The target is profilin from Penicillium.

Target sequence: MSWQGWVDQTLVGSTKIDKAAIFSAAGDALLATSAGFNVQQGEVQCILRGFEDSIPLYSGGLYVAGEKLMVTKADDQSIFAEKGKEGVCVVRSSQSIVIAHYPETVQPREAASIVGQLANYLTSIGY

Starting binder: SISPEAAEFIIGMAPFLAFLIRNYLRYLARRARGEDDDDDEDDAEERFAPSEEEIREQIRNFLRYVREALQ

Co-folded model of the target and the binder:
Amino acid sequence: MSWQGWVDQTLVGSTKIDKAAIFSAAGDALLATSAGFNVQQGEVQCILRGFEDSIPLYSGGLYVAGEKLMVTKADDQSIFAEKGKEGVCVVRSSQSIVIAHYPETVQPREAASIVGQLANYLTSIGY
Amino acid sequence: SISPEAAEFIIGMAPFLAFLIRNYLRYLARRARGEDDDDDEDDAEERFAPSEEEIREQIRNFLRYVREALQ
């Protein structure tokens, strides 16, 4: 399956994620994105730094596609951030960074399960 | 008739669904054993364990896609 297939069908097609993108693990290449979801290179570099040191994310927030979100949970594998009742879930695999936005009708746990299981699956098959 | 793109998706999605089901069954087995020494929340497989409803939704979405692709 292509990277775009994972974005369009597995993430957006779940009906729980309305916008998604996948970047290379180094954050230097966009592998796929849903239409209109414009995650910037600099935003991905901040995400990568946050995996290494999450403390600045809690104080400064996270920017995704130009929107500032308040970080609620972060560790070396995942970052969760919210703006009101909608949010962003970021999970890394061995070769990628999966970034997903969920609308206010979706619980963070629902988004986390889909994104995390995809990231874990990608790692299990070498990506 | 099935397009090459639909066939590629169906072939790729099936093992992902199997992976989800395997992780859910492993989660249930661990909970049924009641073991205190497992570290569920720190294990990558356990951190994002899907619920039964989430698996049902994924299967439903997949079958709808297959049905539409087959016309």

All structures and binding effects here are model predictions, and experiments might show otherwise.

The first design makes three changes to the starting binder, its parent: p.Met13Asn, p.Pro15Arg and p.Arg26Glu, all in helix 1. Met13 rests on target Met1, Pro15 grazes target Tyr121, and Arg26 has no lasting contact. The design is predicted to bind about as well as the parent, which stays. Asn13 keeps the Met1 contact and hydrogen-bonds to target Thr10, suggesting that this position tolerates a polar group.

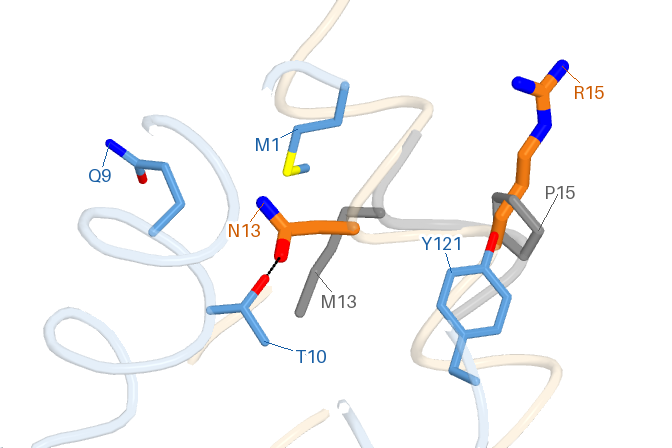
The changes p.Met13Asn and p.Pro15Arg, with old side chains gray, new ones orange, and target Met1, Thr10 and Tyr121 blue. Dashes in these pictures mark polar contacts in a single prediction; some don't hold up in repeat predictions, and the text doesn't count them.

Next come p.Phe16Met, p.Ala44His and p.Phe48His. Phe16, in helix 1, sits among target Trp6, Thr10, Gln117, Leu118 and Tyr121. In helix 2, Ala44's backbone bonds to target Asn120, and Phe48 covers target Val91, Ala112 and Gly116. These changes greatly weaken predicted binding and are dropped. No reliable bound arrangement emerges, perhaps because two largely nonpolar patches lose their phenyl rings at once.

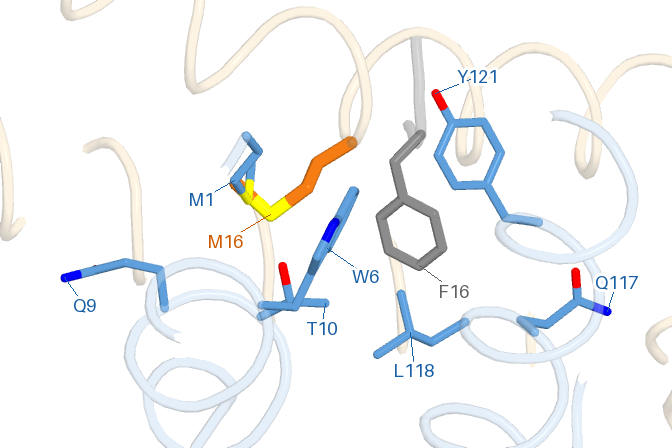
The change p.Phe16Met, overlaid on the parent's pose beside target Trp6, Leu118 and Tyr121.

The changes p.Gly12Met, p.Phe16Val and p.Phe48Leu replace the same rings, plus a helix 1 glycine that skims target Met1, Trp6 and Tyr121. Introduce them and you get a steep decline in predicted binding, so the parent stands. Again the binder cannot be placed confidently, suggesting that hydrophobicity without the matching shape is insufficient.

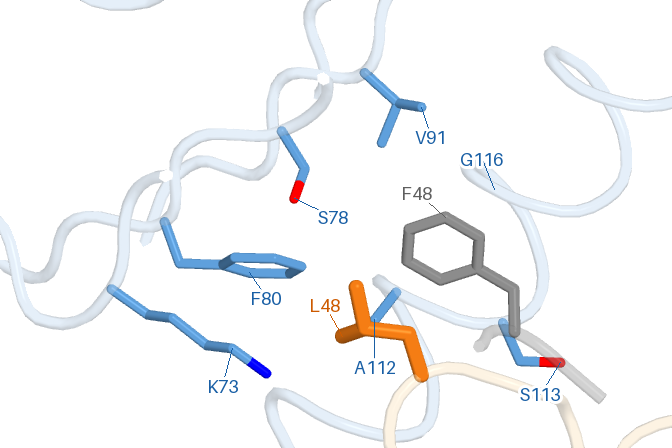
The change p.Phe48Leu, overlaid on the parent's pose beside target Phe80, Val91 and Gly116.

Another design combines p.Phe48Tyr, p.Pro50Thr and p.Glu54Asp. Beyond the Phe48 patch, loop residue Pro50 lies against target Gln117, and Glu54, in helix 3, hydrogen-bonds to target Ser113. Adding these should leave binding about the same, and none is kept. Tyr48 still covers target Val91 and Gly116 and bonds to Ser78, so the preserved ring probably does the same job. Thr50 bonds to target Ser113, while Asp54 pairs with target Arg109 but nears the like-charged Glu110.

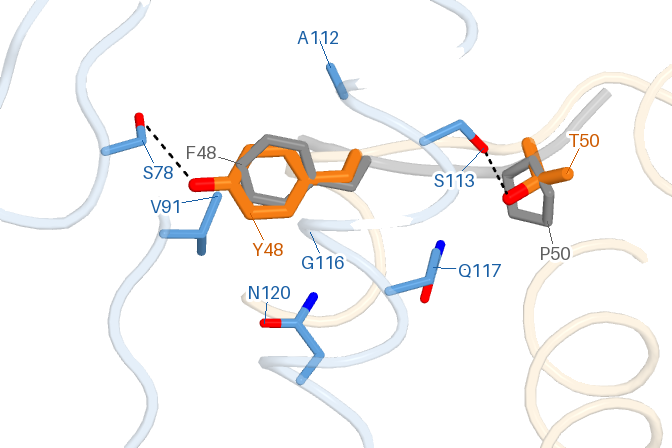
The changes p.Phe48Tyr and p.Pro50Thr with target Ser78, Val91 and Ser113.

With p.Met13Leu, p.Pro50Ala and p.Arg64Glu, the residues touching target Met1 and Gln117 are replaced, along with a helix 3 arginine lacking steady contact. The design is predicted to bind worse and is discarded. Leu13 and Ala50 only brush the target, so lost packing is a plausible cause.

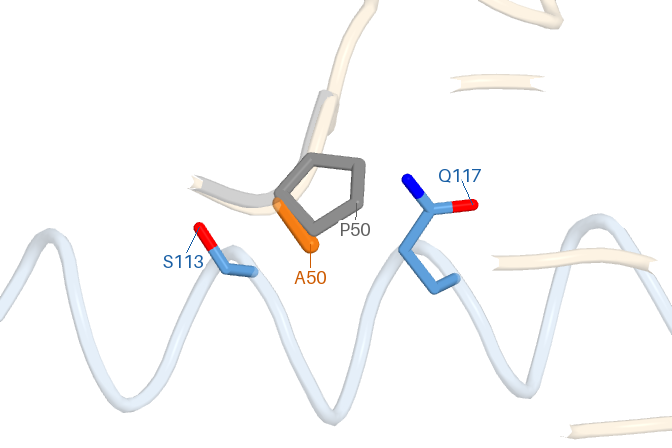
The change p.Pro50Ala with target Ser113 and Gln117.

Now consider p.Phe9Met, p.Gly12Ala and p.Glu54Leu. Phe9, in helix 1, leans on target Met1 and Gln9, Gly12 hardly reaches the surface, and Glu54 bonds to target Ser113. Together they strengthen predicted binding, and this design becomes the parent. Met9 merely grazes target Gly5, but Ala12 meets target Met1, and Leu54 settles on target Ser113 and Ile114. Binder Phe48 also gains target Phe80. Added nonpolar packing may explain the gain, though no single change can be credited.

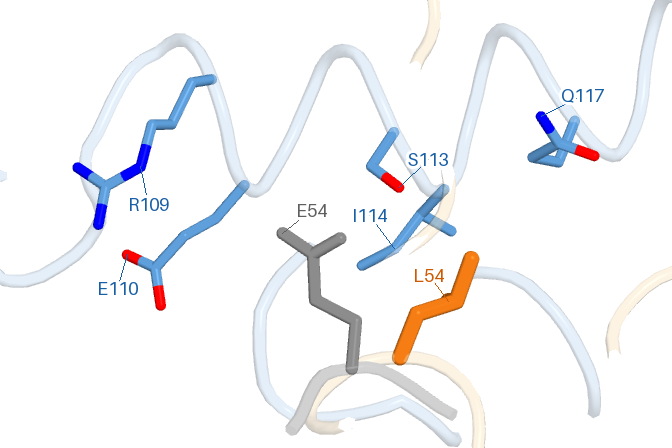
The change p.Glu54Leu with target Glu110, Ser113 and Ile114.

The next changes are p.Phe48Gln, p.Leu54Phe and p.Glu57Pro. Phe48 occupies the patch around target Phe80 and Val91, Leu54 covers target Ile114, and Glu57 skims target Ser14. The result is a large drop in predicted binding, and the parent stays. Phe54 and Pro57 both reach target Ser14, but Gln48 retains only a backbone bond to target Gln117. Losing the ring probably hurts, and proline may also strain helix 3.

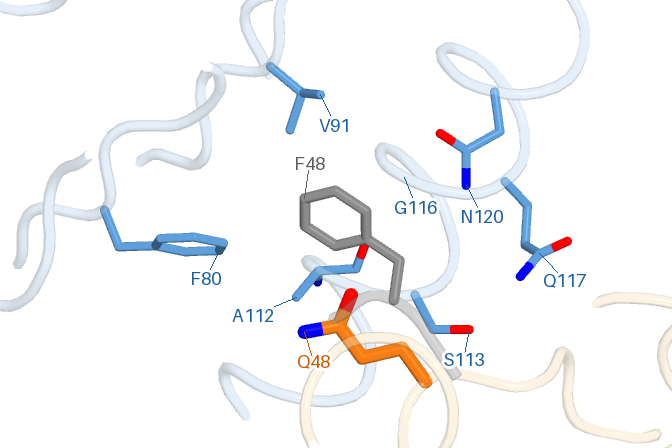
The change p.Phe48Gln with target Phe80, Val91 and Gln117.

In p.Pro15Arg, p.Leu20Met and p.Glu53Arg, the proline grazes target Tyr121, the helix 1 leucine touches target Gln117, and the helix 3 glutamate lies near target Glu110. Adding these should make binding tighter, and all pass into the new parent. Met20 reaches target Ile114 as well as Gln117, while both arginines make only glancing contact. Relief of repulsion from Glu110 may contribute, although binder Glu57 now approaches that same charge.

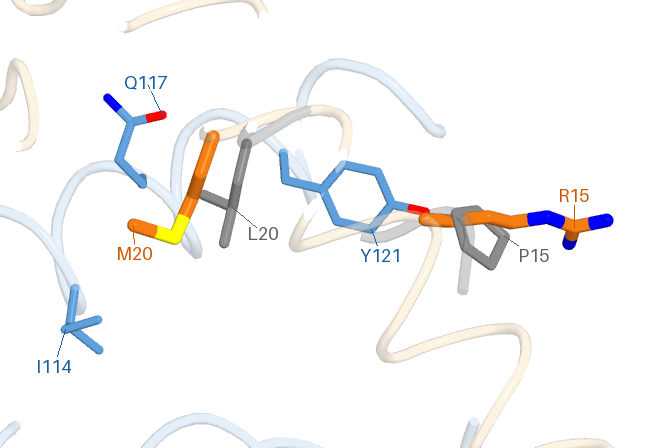
The changes p.Leu20Met and p.Pro15Arg with target Ile114, Gln117 and Tyr121.

Then come p.Phe19Ile, p.Arg53Met and p.Leu54Trp. Phe19, in helix 1, spans target Asn120 and Tyr121, Arg53 skims target Glu110, and Leu54 touches target Lys16, Glu110 and Ile114. This design is predicted to bind far worse and is dropped. Ile19 loses Asn120, Met53 has no steady partner, and Trp54 lies on target Ser113, Ile114 and Gln117. The smaller isoleucine may cover too little, while tryptophan may crowd binder Met20, which loses Ile114.

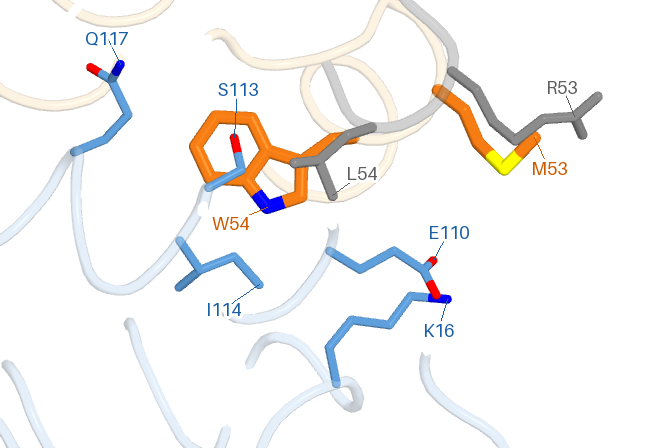
The changes p.Leu54Trp and p.Arg53Met with target Lys16, Glu110 and Ile114.

The reversions p.Met9Phe and p.Met20Leu accompany p.Leu54Phe. In the parent, Met9 touches target Met1 and Gln9, while Met20 and Leu54 share target Ile114. The changes leave predicted binding essentially as is and are not kept. Phe9 spreads over target Ser2, Gly5, Trp6 and Gln9. Leu20 loses Ile114 but Phe54 covers it, so the packing gains and losses may balance.

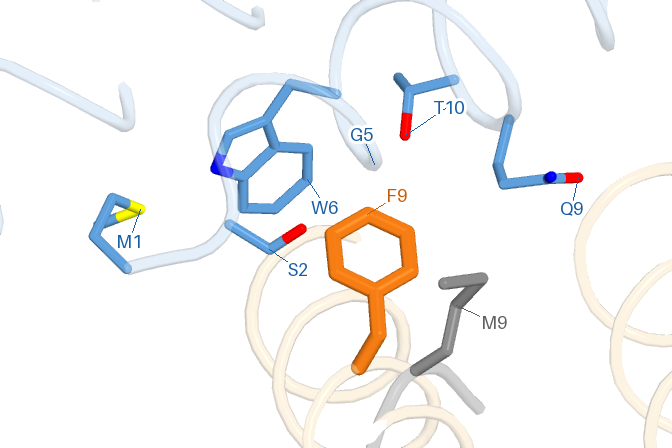
The change p.Met9Phe with target Ser2, Gly5, Trp6 and Gln9.

Take p.Ala12Trp, p.Phe16Leu and p.Arg53Tyr. Ala12 touches target Met1, Phe16 sits against target Thr10, Gln117, Leu118 and Tyr121, and Arg53 grazes target Glu110. Introduce these and predicted binding hardly shifts, so the parent remains. Leu16 keeps most of the ring's partners, Trp12 reaches target Met1, Trp6, Tyr121 and Ile125, and Tyr53 bonds to target Lys16. The large tryptophan may compensate for the smaller leucine one turn away.

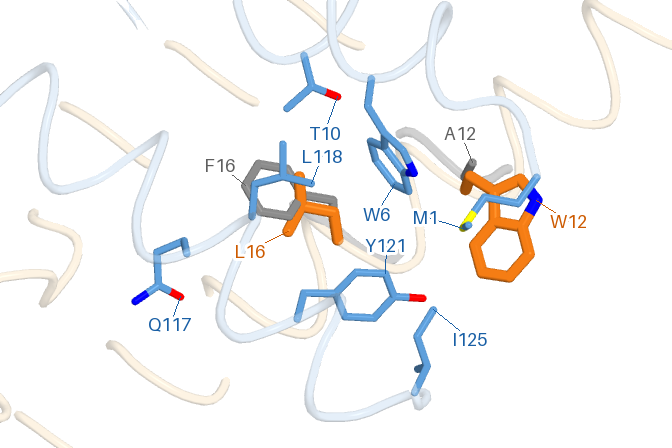
The changes p.Phe16Leu and p.Ala12Trp with target Trp6, Leu118, Tyr121 and Ile125.

The changes p.Arg15Tyr, p.Phe19Leu and p.Ala44Glu surround target Asn120 and Tyr121, which Phe19 covers and the other two only skim. They should make binding weaker, and are set aside. Tyr15 bonds to Tyr121 and Glu44's backbone to Asn120, but Leu19 loses Asn120, and binder Phe16 and Phe48 each lose some packing. The new hydrogen bonds apparently cannot repay those losses.

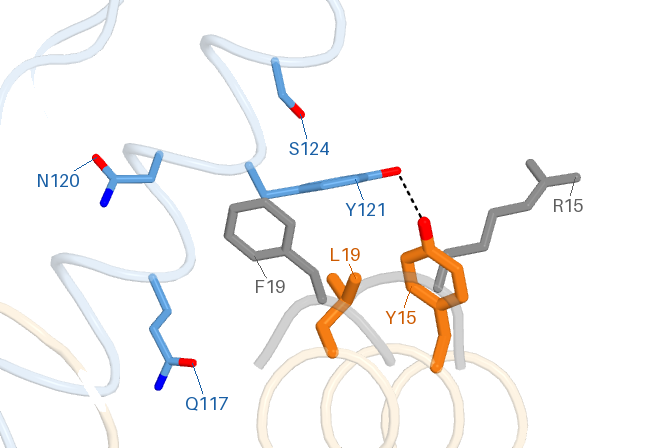
The changes p.Phe19Leu and p.Arg15Tyr with target Asn120 and Tyr121.

Next, p.Phe19Gln, p.Asp42Glu and p.Phe48Gln replace the rings on target Tyr121 and Val91, plus a loop aspartate without steady contact. The design is predicted to bind worse, so the parent holds. The binder shifts, with Gln19 bonding to target Ser124 and Glu42's backbone to target Lys73. Gln48 loses the ring's packing, probably because an amide suits that nonpolar patch poorly.

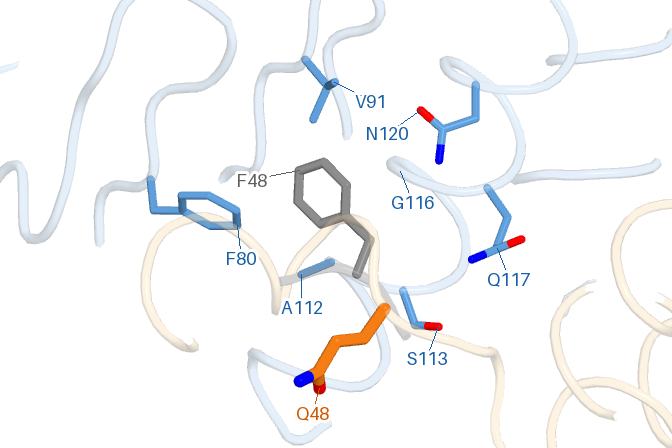
The change p.Phe48Gln with target Phe80, Val91 and Gly116.

Another design carries p.Met9Val, p.Arg15Trp and p.Asp42Trp. Of the old residues, only Met9 makes substantial contact, with target Met1 and Gln9. The changes leave predicted binding much as it is, and the parent stays. Val9 keeps Met1 and neither tryptophan engages appreciably, suggesting that bulk adds little at these peripheral positions.

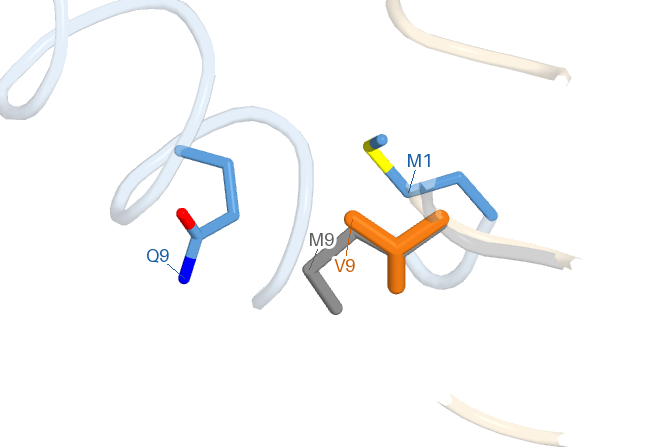
The change p.Met9Val with target Met1 and Gln9.

With p.Phe19Tyr, p.Ala49Asp and p.Leu54Lys, polar groups enter at the ring on target Asn120 and Tyr121, a loop alanine backbone-bonded to target Ser113, and the leucine on target Ile114. What follows is a decline in predicted binding, and none is kept. Asp49 retains its bond, but Tyr19 loses Asn120, Lys54 leaves Ile114, and binder Phe48 loses its backbone bonds. The cost may be spread across these sites.

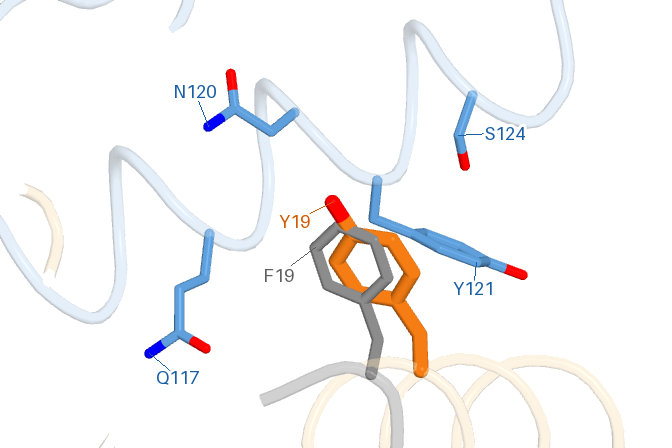
The change p.Phe19Tyr with target Asn120, Tyr121 and Ser124.

Consider p.Ala12Phe, p.Leu54Glu and p.Gln58Asn. Ala12 touches target Met1, Leu54 and its helix 3 neighbor Gln58 touch target Ile114, and Gln58 bonds to target Ser14's backbone. Adding these should make little difference to binding, and the parent remains. Glu54 bonds to target Ser113 and Asn58 only grazes Ile114. Phe12 extends to target Ser2 and Trp6, possibly offsetting the packing lost from helix 3.

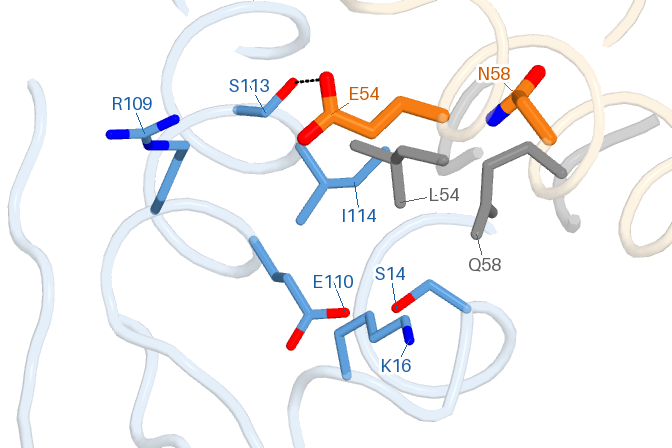
The changes p.Leu54Glu and p.Gln58Asn with target Ser14, Ser113 and Ile114.

The changes p.Phe19His, p.Ser51Asp and p.Gln58Arg replace the ring on target Asn120 and Tyr121, a loop serine skimming target Glu110, and the glutamine bonded to target Ser14. The design is predicted to bind worse and is dropped. His19 keeps both partners and bonds to Asn120, Asp51 has no steady contact, and Arg58 loses the Ser14 bond and target Ile114. Those losses or histidine's greater polarity could be responsible.

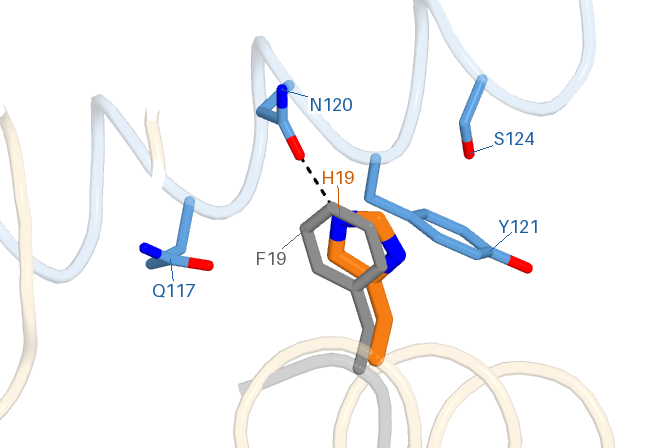
The change p.Phe19His with target Gln117, Asn120 and Tyr121.

The best design is therefore the standing parent, carrying p.Phe9Met, p.Gly12Ala, p.Pro15Arg, p.Leu20Met, p.Glu53Arg and p.Glu54Leu. It has a confidently modelled interface and is predicted to bind far better than the starting binder.

Final binder: SISPEAAEMIIAMARFLAFMIRNYLRYLARRARGEDDDDDEDDAEERFAPSERLIREQIRNFLRYVREALQ

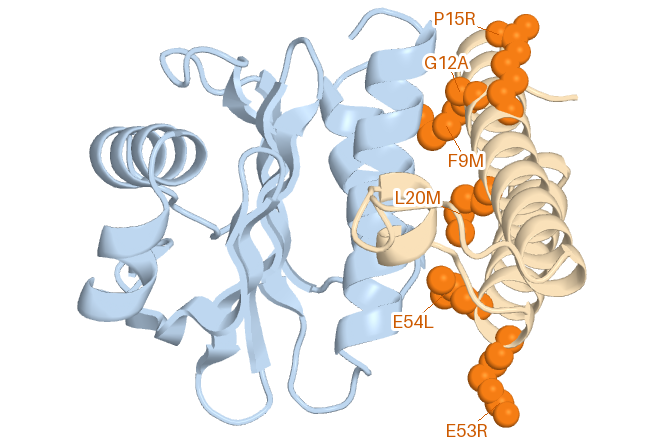
The final complex, with the target pale blue, the binder pale orange, and side chains that differ from the start as orange spheres.

The predictions favor a binder built around three nonpolar anchors, though each preference is inferred from changes made in groups. Binder position 48 suits phenylalanine or tyrosine against target Val91 and Gly116. Position 19 favors phenylalanine across target Asn120 and Tyr121, as every design replacing it fares worse. Position 16 suits phenylalanine near target Leu118, with leucine tolerated alongside binder Trp12.

Around these anchors, the predictions favor nonpolar contact from position 12 to target Met1, packing by binder Met20, Leu54 and Gln58 on target Ile114, and no negative charge at position 53. Positions 9 and 15 are permissive, and position 54 accepts phenylalanine or glutamate in some combinations. They argue against smaller or amide side chains at positions 19 and 48, and against giving up those rings' packing for extra hydrogen bonds. Ala50, Trp54 and Pro57 also warrant caution in the binder, since each appears only in a design predicted to bind worse.